User: The target is dihydroorotate dehydrogenase from Bacillales.

Target sequence: MASILVVGADHLGNMPEHLADIGFDEVMHMSGRKCQMVRKGIPDKVDAVLVLTDYVNHNLTKAIKQQAKEQEVPIYYAKRSWCSVKKALCACADTCEWLNDRKEALP

Starting minibinder: SARHRAVQLRLLIHFSSAFQQASSSRELARALRRIIARFLRANAGDAQVVRALRAFRREVNGSRNDKPALTRHFLRALRGIN

Modelled complex:
Amino acid sequence: MASILVVGADHLGNMPEHLADIGFDEVMHMSGRKCQMVRKGIPDKVDAVLVLTDYVNHNLTKAIKQQAKEQEVPIYYAKRSWCSVKKALCACADTCEWLNDRKEALP
Amino acid sequence: SARHRAVQLRLLIHFSSAFQQASSSRELARALRRIIARFLRANAGDAQVVRALRAFRREVNGSRNDKPALTRHFLRALRGIN
């Protein structure tokens, strides 16, 4: 089971479905306005943190970045669109191709 | 399997982070060796994962690898976990 924490925005739309399609079975969401909630820390066993840069305050971003570094959890920054998120999760064209191809393995 | 698909996704996440942060192929290779060691420990009971990661480790430790070559080795390892 792979898990991702999405930080930012009030509503994710169809983002959780897209993330589940590539294998994130657990999608957690932290609103971009809950700066003090970040001090409780990134949940244990989170595989990645995704920060939606257009919908998060600067103090929250700073706190999440430091916590991800301390816990050795990969952190990514994207706009709130699937295209932007997919680009952030991929290193290059070849890995993006692999990621796209794996979606057909799920019903 | 669902387990192997999760391992593949986790490997991609760590690879992508390392690739984006590394300023050189040597730095990427160093980061990949750490990722391989972590995943070998976490998946010690899964022979298919262990076999793929050990093969990947041999390729990373081999002679001259630029970033494209390391990426090709990584993708081969992902396909080997299938």

Advisor: Every structure and effect on binding here comes from computation, not experiment.

User: What does Phe15Gly do to the binder?

Advisor: Computed binding goes down sharply. Phe15, on the binder's first helix, rests against target Ala91 and Thr95; with glycine, no reliable complex is predicted. Losing the ring probably costs both hydrophobic contact and helix stability.

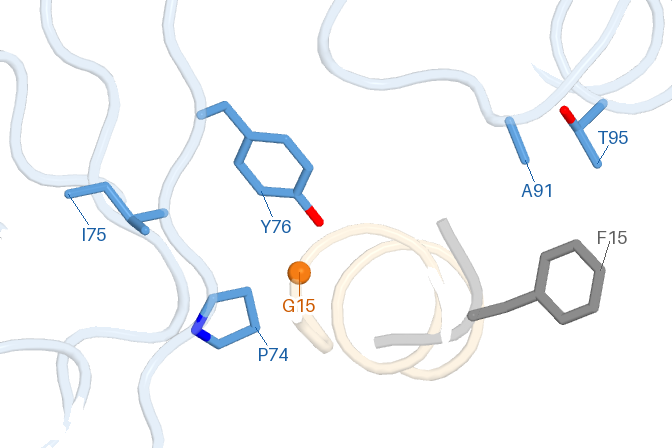
Phe15Gly overlaid on the earlier pose near target Ala91 and Thr95, with the old side chain gray, the new residue orange and target residues blue. Throughout, dashed lines are the polar contacts of just the one model drawn; the text goes by what most predictions agree on, which may be fewer bonds.

User: And Ser17Trp?

Advisor: This is a far better predicted binder and becomes the working design. Serine touches only target Pro74, whereas tryptophan spans Glu72, Val73 and Pro74. Its broad ring likely buries loop surface that serine leaves exposed.

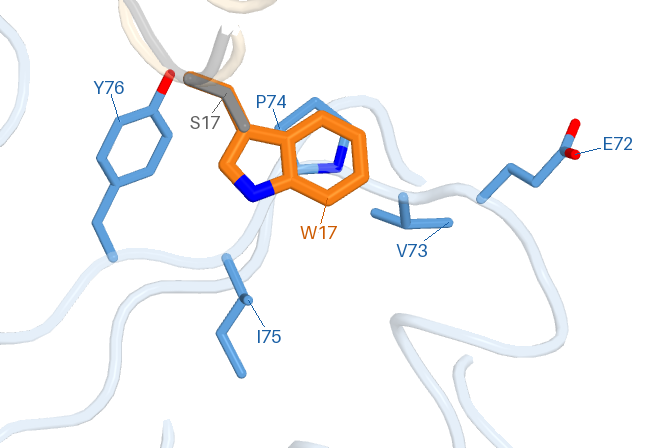
Ser17Trp beside target Glu72, Val73 and Pro74.

User: What about Leu75Pro?

Advisor: It is predicted to impair binding, so leucine stays. From the binder's fourth helix, leucine meets target Asp94 and Trp98, but proline keeps only Asp94. Binder Phe15 also loses its contacts, suggesting that proline distorts the helix and shifts the fit.

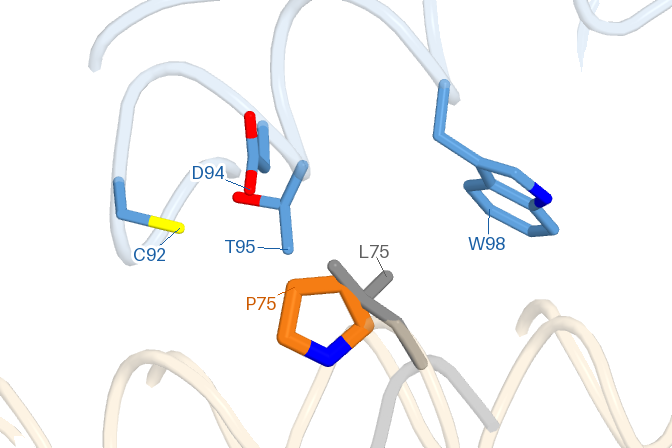
Leu75Pro with target Asp94 and Trp98.

User: How does Trp17Met fare?

Advisor: It is a much poorer predicted binder. Methionine keeps target Pro74 but trades Glu72 and Val73 for Ile75 and Tyr76, while binder Ile13 loses target Phe24, Ala48 and Pro74. A flexible chain apparently cannot replace the flat ring.

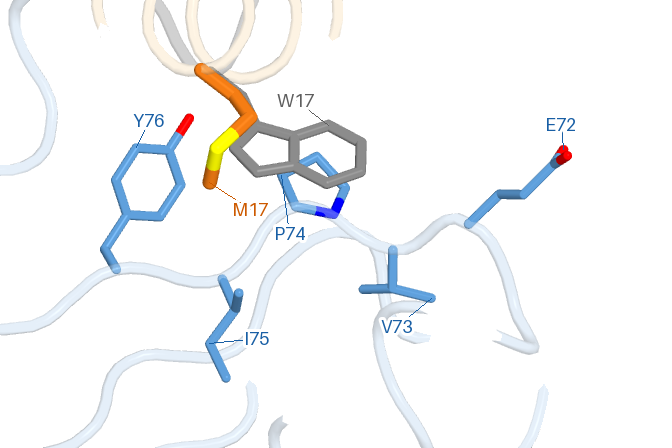
Trp17Met along target Glu72 through Tyr76.

User: What happens with Ile13Leu?

Advisor: Computed binding goes up, and the mutation joins the working design. Leucine retains target Phe24, Ala48, Pro74 and Tyr76, including a hydrogen bond from its own backbone to Tyr76, and adds Asp47. Branching farther from the backbone may suit this largely hydrophobic pocket.

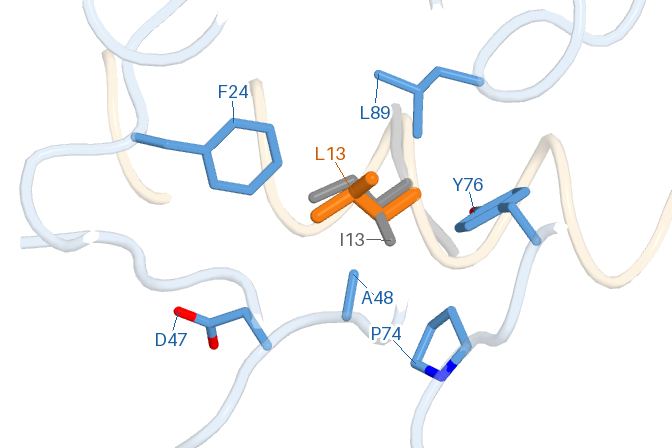
Ile13Leu among target Phe24, Asp47, Ala48, Pro74 and Tyr76.

User: And Leu9Tyr?

Advisor: It is computed to be strongly unfavorable. Leucine lies against target Gly23 and Phe24, and the tyrosine variant cannot be placed with confidence. There may be too little room for a long ring with a polar tip.

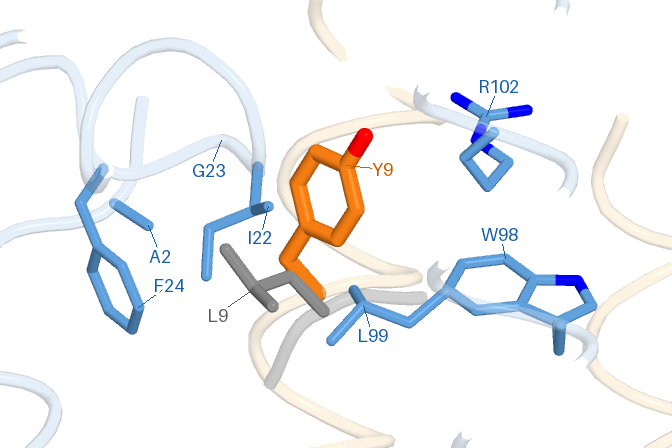
Leu9Tyr near target Gly23 and Phe24.

User: What does Gln8Phe+Ser16Glu give?

Advisor: A far poorer predicted binder. Binder position 8 touches target Trp98 either way. Serine hydrogen-bonds to the target backbone at Leu89 and Ala91; glutamate bonds to it at Ala91 and Cys92, and also to Thr95. Binder Arg5, Leu12 and Leu13 each lose contact elsewhere. Fitting a larger, charged residue against this loop may displace the helix, but neither mutation is tested alone.

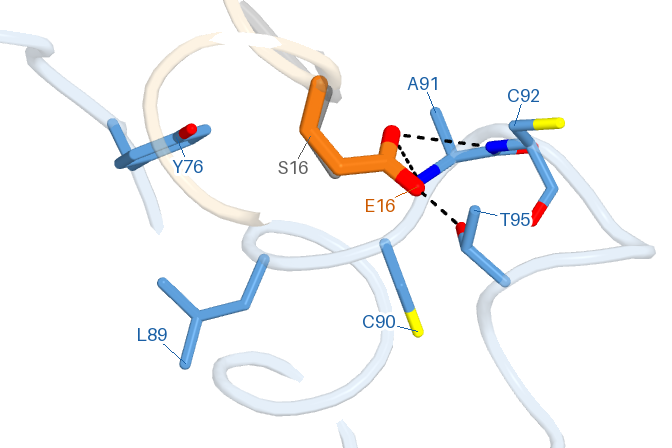
Ser16Glu with target Leu89, Ala91, Cys92 and Thr95.

User: How about Arg38Asn?

Advisor: Computed binding is essentially unchanged, and arginine stays. Asparagine, on the binder's second helix, loses the salt bridge to target Glu72 and only grazes it. Binder Arg34 takes over the pairing, which may compensate.

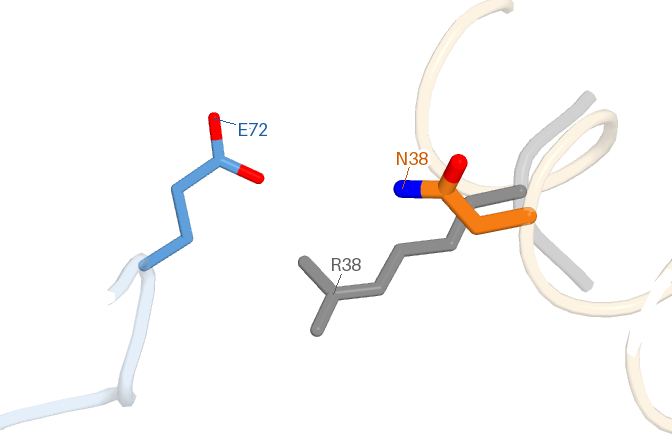
Arg38Asn beside target Glu72.

User: And Leu13Tyr+Trp17Leu?

Advisor: The pair is predicted to impair binding severely. Leucine occupied the pocket by target Phe24 and Tyr76, and tryptophan covered target Glu72 through Ile75; now no dependable arrangement emerges. Pocket crowding and lost loop coverage could both contribute.

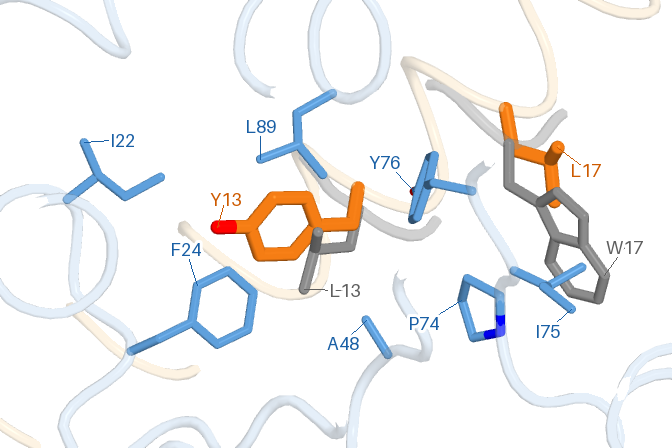
Leu13Tyr+Trp17Leu near target Phe24, Pro74 and Tyr76.

User: What comes of Trp17Phe+Gln20Val?

Advisor: Computed binding goes down steeply. Phenylalanine touches target Pro74 through Tyr76 but misses Glu72 and Val73. Valine meets target Ala91, but its nonpolar side chain cannot reproduce glutamine's hydrogen bonds to the backbone of target Ala88 and Cys90. Either loss might be responsible.

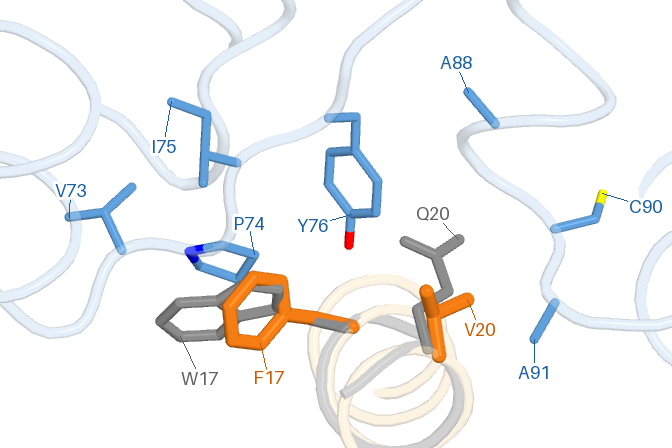
Trp17Phe+Gln20Val with target Pro74, Ala88, Cys90 and Ala91.

User: What about Trp17Leu+Leu75Asn?

Advisor: Together they are computed to be highly unfavorable. Of tryptophan's partners, leucine retains only target Pro74. Asparagine gives up target Trp98 and scarcely reaches Asp94 and Thr95. Hydrophobic burial probably shrinks at both sites, though their shares cannot be separated.

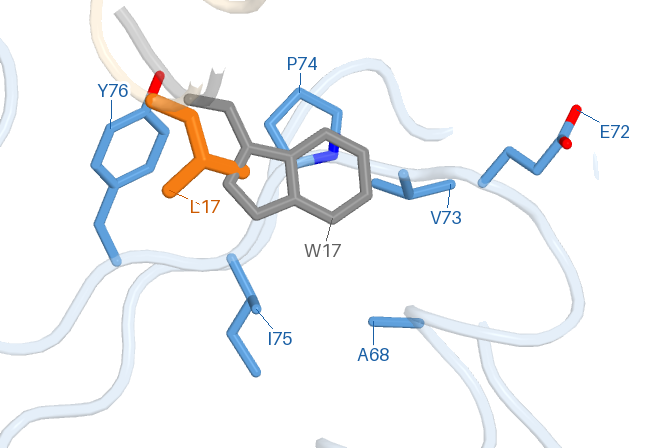
Trp17Leu beside target Glu72 through Tyr76.

User: And Leu13Arg+Arg38Pro?

Advisor: This variant is a much poorer predicted binder, with no trustworthy placement on the target. Arginine would bring charge into leucine's mostly nonpolar pocket, while proline removes the side chain paired with target Glu72 and may bend the binder's second helix.

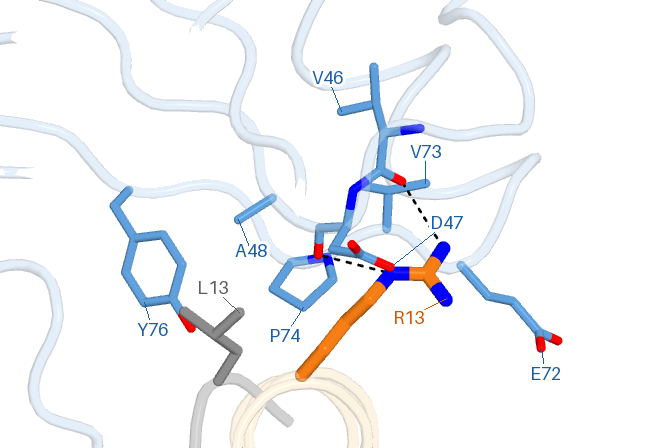
Leu13Arg near target Asp47, Ala48, Pro74 and Tyr76.

User: How does Leu9Tyr+Leu13Val do?

Advisor: It is predicted to impair binding greatly. Both leucines contacted target Phe24, and without them the model finds no convincing complex. Leu9Tyr already does this alone, so the trial says little about valine.

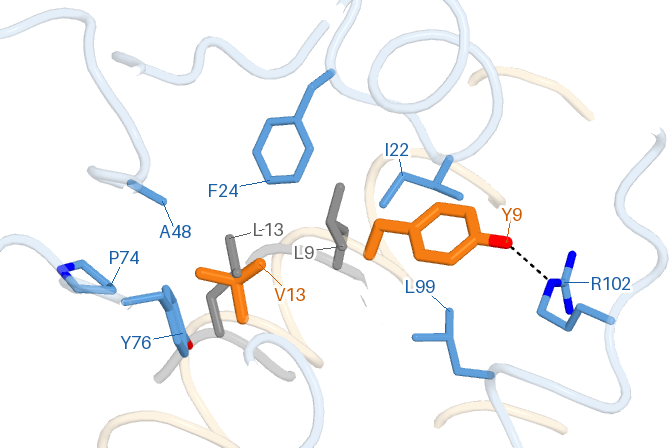
Leu9Tyr+Leu13Val around target Phe24, Ala48 and Tyr76.

User: What is the effect of Ala6Lys+Leu75Tyr?

Advisor: Computed binding goes down. Alanine only brushed target Met1 and Arg102, whereas lysine bonds to the backbone of target Gly23 and forms a salt bridge with Asp25. Tyrosine keeps target Trp98 but loses Asp94 and Thr95, and binder Leu12 and Phe15 shed some packing. The new polar contacts seem insufficient to offset those losses.

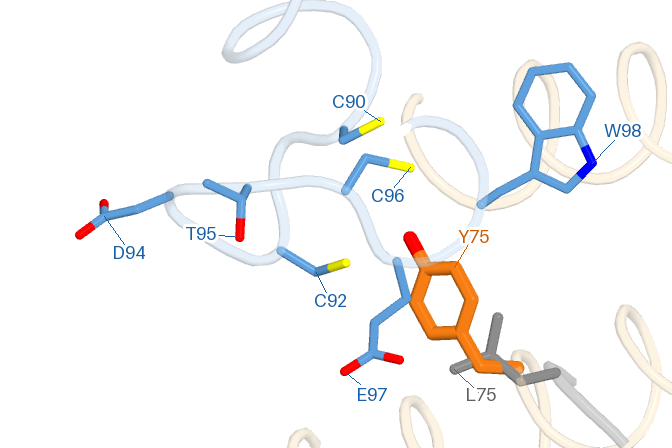
Leu75Tyr with target Asp94, Thr95 and Trp98.

User: And Arg5Glu?

Advisor: Computed binding holds about level, and the working design keeps arginine. Glutamate drops the contacts with target Ala105 and Leu106, but its backbone still hydrogen-bonds to target Arg102. Tolerating a charge reversal suggests this side chain contributes little overall.

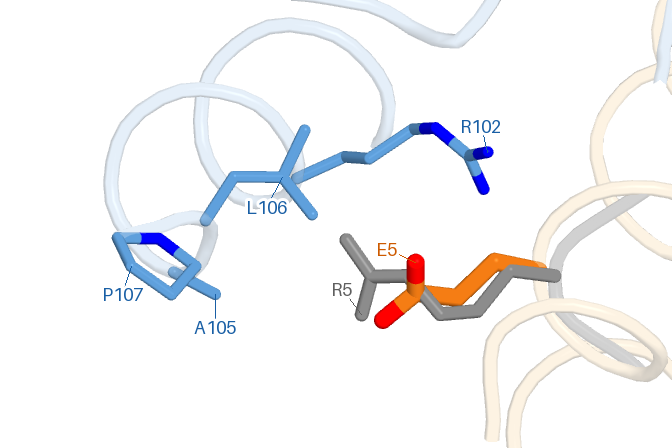
Arg5Glu near target Arg102, Ala105 and Leu106.

User: What does Leu13Phe do?

Advisor: It is computed to be very unfavorable. The ring keeps most of leucine's partners, exchanging target Asp47 for Leu89. However, binder Leu9 loses target Phe24, and binder Gln20 loses its bond to target Cys90. The extra bulk plausibly pushes the helix out of position.

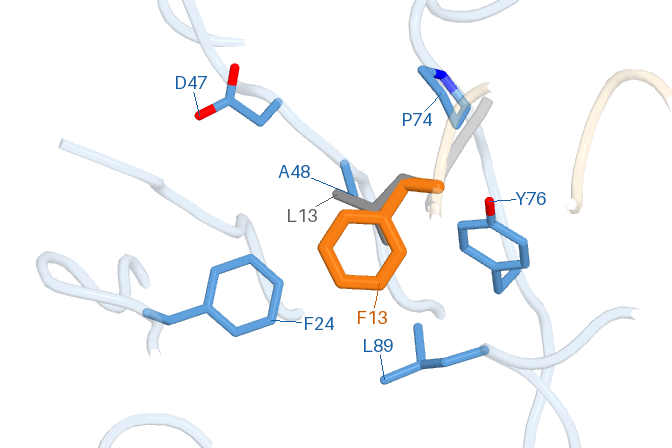
Leu13Phe among target Phe24, Asp47, Tyr76 and Leu89.

User: How about Arg5Gln+His14Tyr?

Advisor: Predicted binding hardly moves, so neither is carried forward. Glutamine keeps its backbone bond to target Arg102 and touches Leu106, but loses Ala105. Tyrosine, like histidine, sits against target Pro74 and adds a hydrogen bond to the Glu72 backbone. The effects may be small or may cancel.

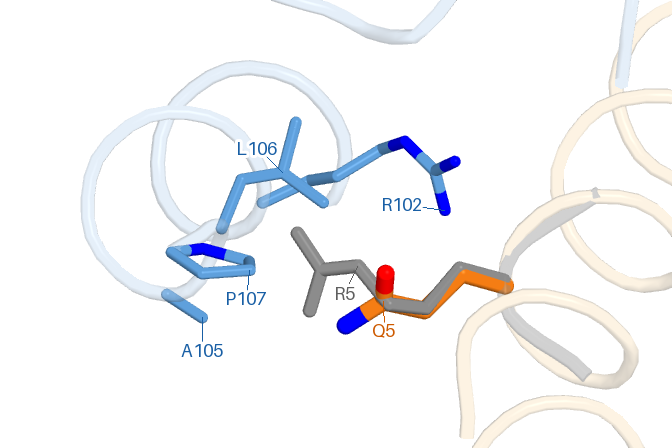
Arg5Gln beside target Arg102, Ala105 and Leu106.

User: And Arg10Lys+Leu12Phe?

Advisor: This pair is predicted to improve binding, and both enter the working design. Lysine preserves arginine's salt bridge to target Asp47 and hydrogen bond to the Met1 backbone, and also touches Ala2. Phenylalanine keeps target Thr95, Trp98 and Leu99 while reaching Leu89 and Cys90. Fuller hydrophobic packing is a plausible cause, though the trial isolates neither mutation.

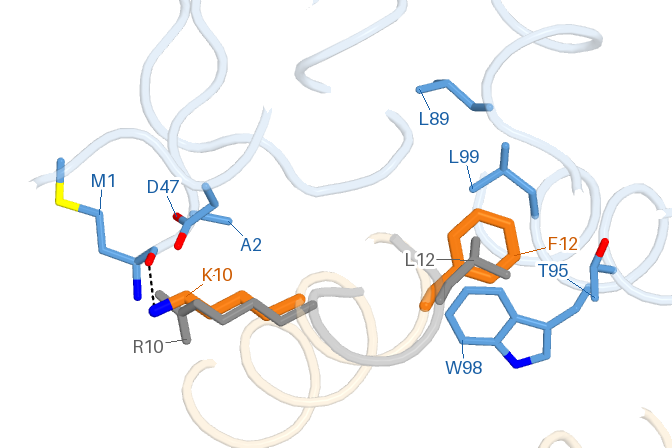
Arg10Lys+Leu12Phe with target Met1, Asp47, Leu89 and Trp98.

User: Which design is best overall?

Advisor: The one carrying Arg10Lys+Leu12Phe+Ile13Leu+Ser17Trp. It is a far better predicted binder than the start, with a confidently modelled interface.

Final sequence: SARHRAVQLKLFLHFSWAFQQASSSRELARALRRIIARFLRANAGDAQVVRALRAFRREVNGSRNDKPALTRHFLRALRGIN

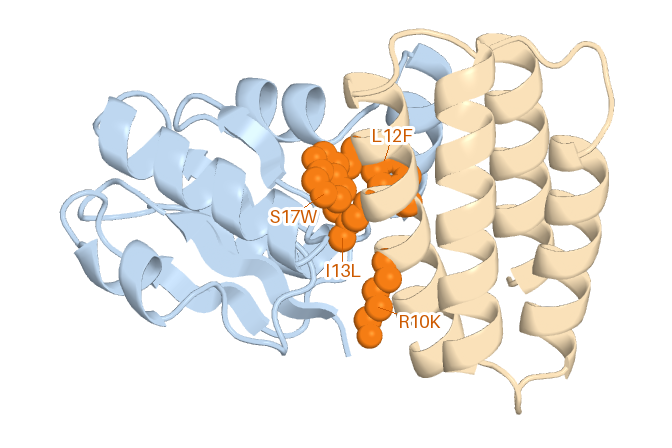
The whole final complex, with the target pale blue, the binder pale orange and side chains that differ from the start as orange spheres.

User: What does this target want from a binder?

Advisor: The predictions favor a first helix with closely fitted hydrophobic side chains: Leu9 against target Gly23 and Phe24, Leu13 in the pocket by target Phe24 and Tyr76, Phe15 on target Thr95, and Trp17 across target Glu72 through Ile75. Binder Phe12, by target Leu89 and Trp98, is favored together with Lys10, which pairs with target Asp47. Binder Leu75 adds support at target Trp98.

The favored designs also keep neutral, polar Ser16 and Gln20 bonded to the target backbone from Ala88 to Ala91, although these are only varied alongside other mutations. Binder positions 5 and 38 appear more tolerant.

The predictions argue against tyrosine at binder position 9, aromatic bulk and probably charge at 13, glycine at 15, smaller replacements for Trp17, and proline at 75. They favor added contacts that leave the surrounding hydrophobic fit largely intact.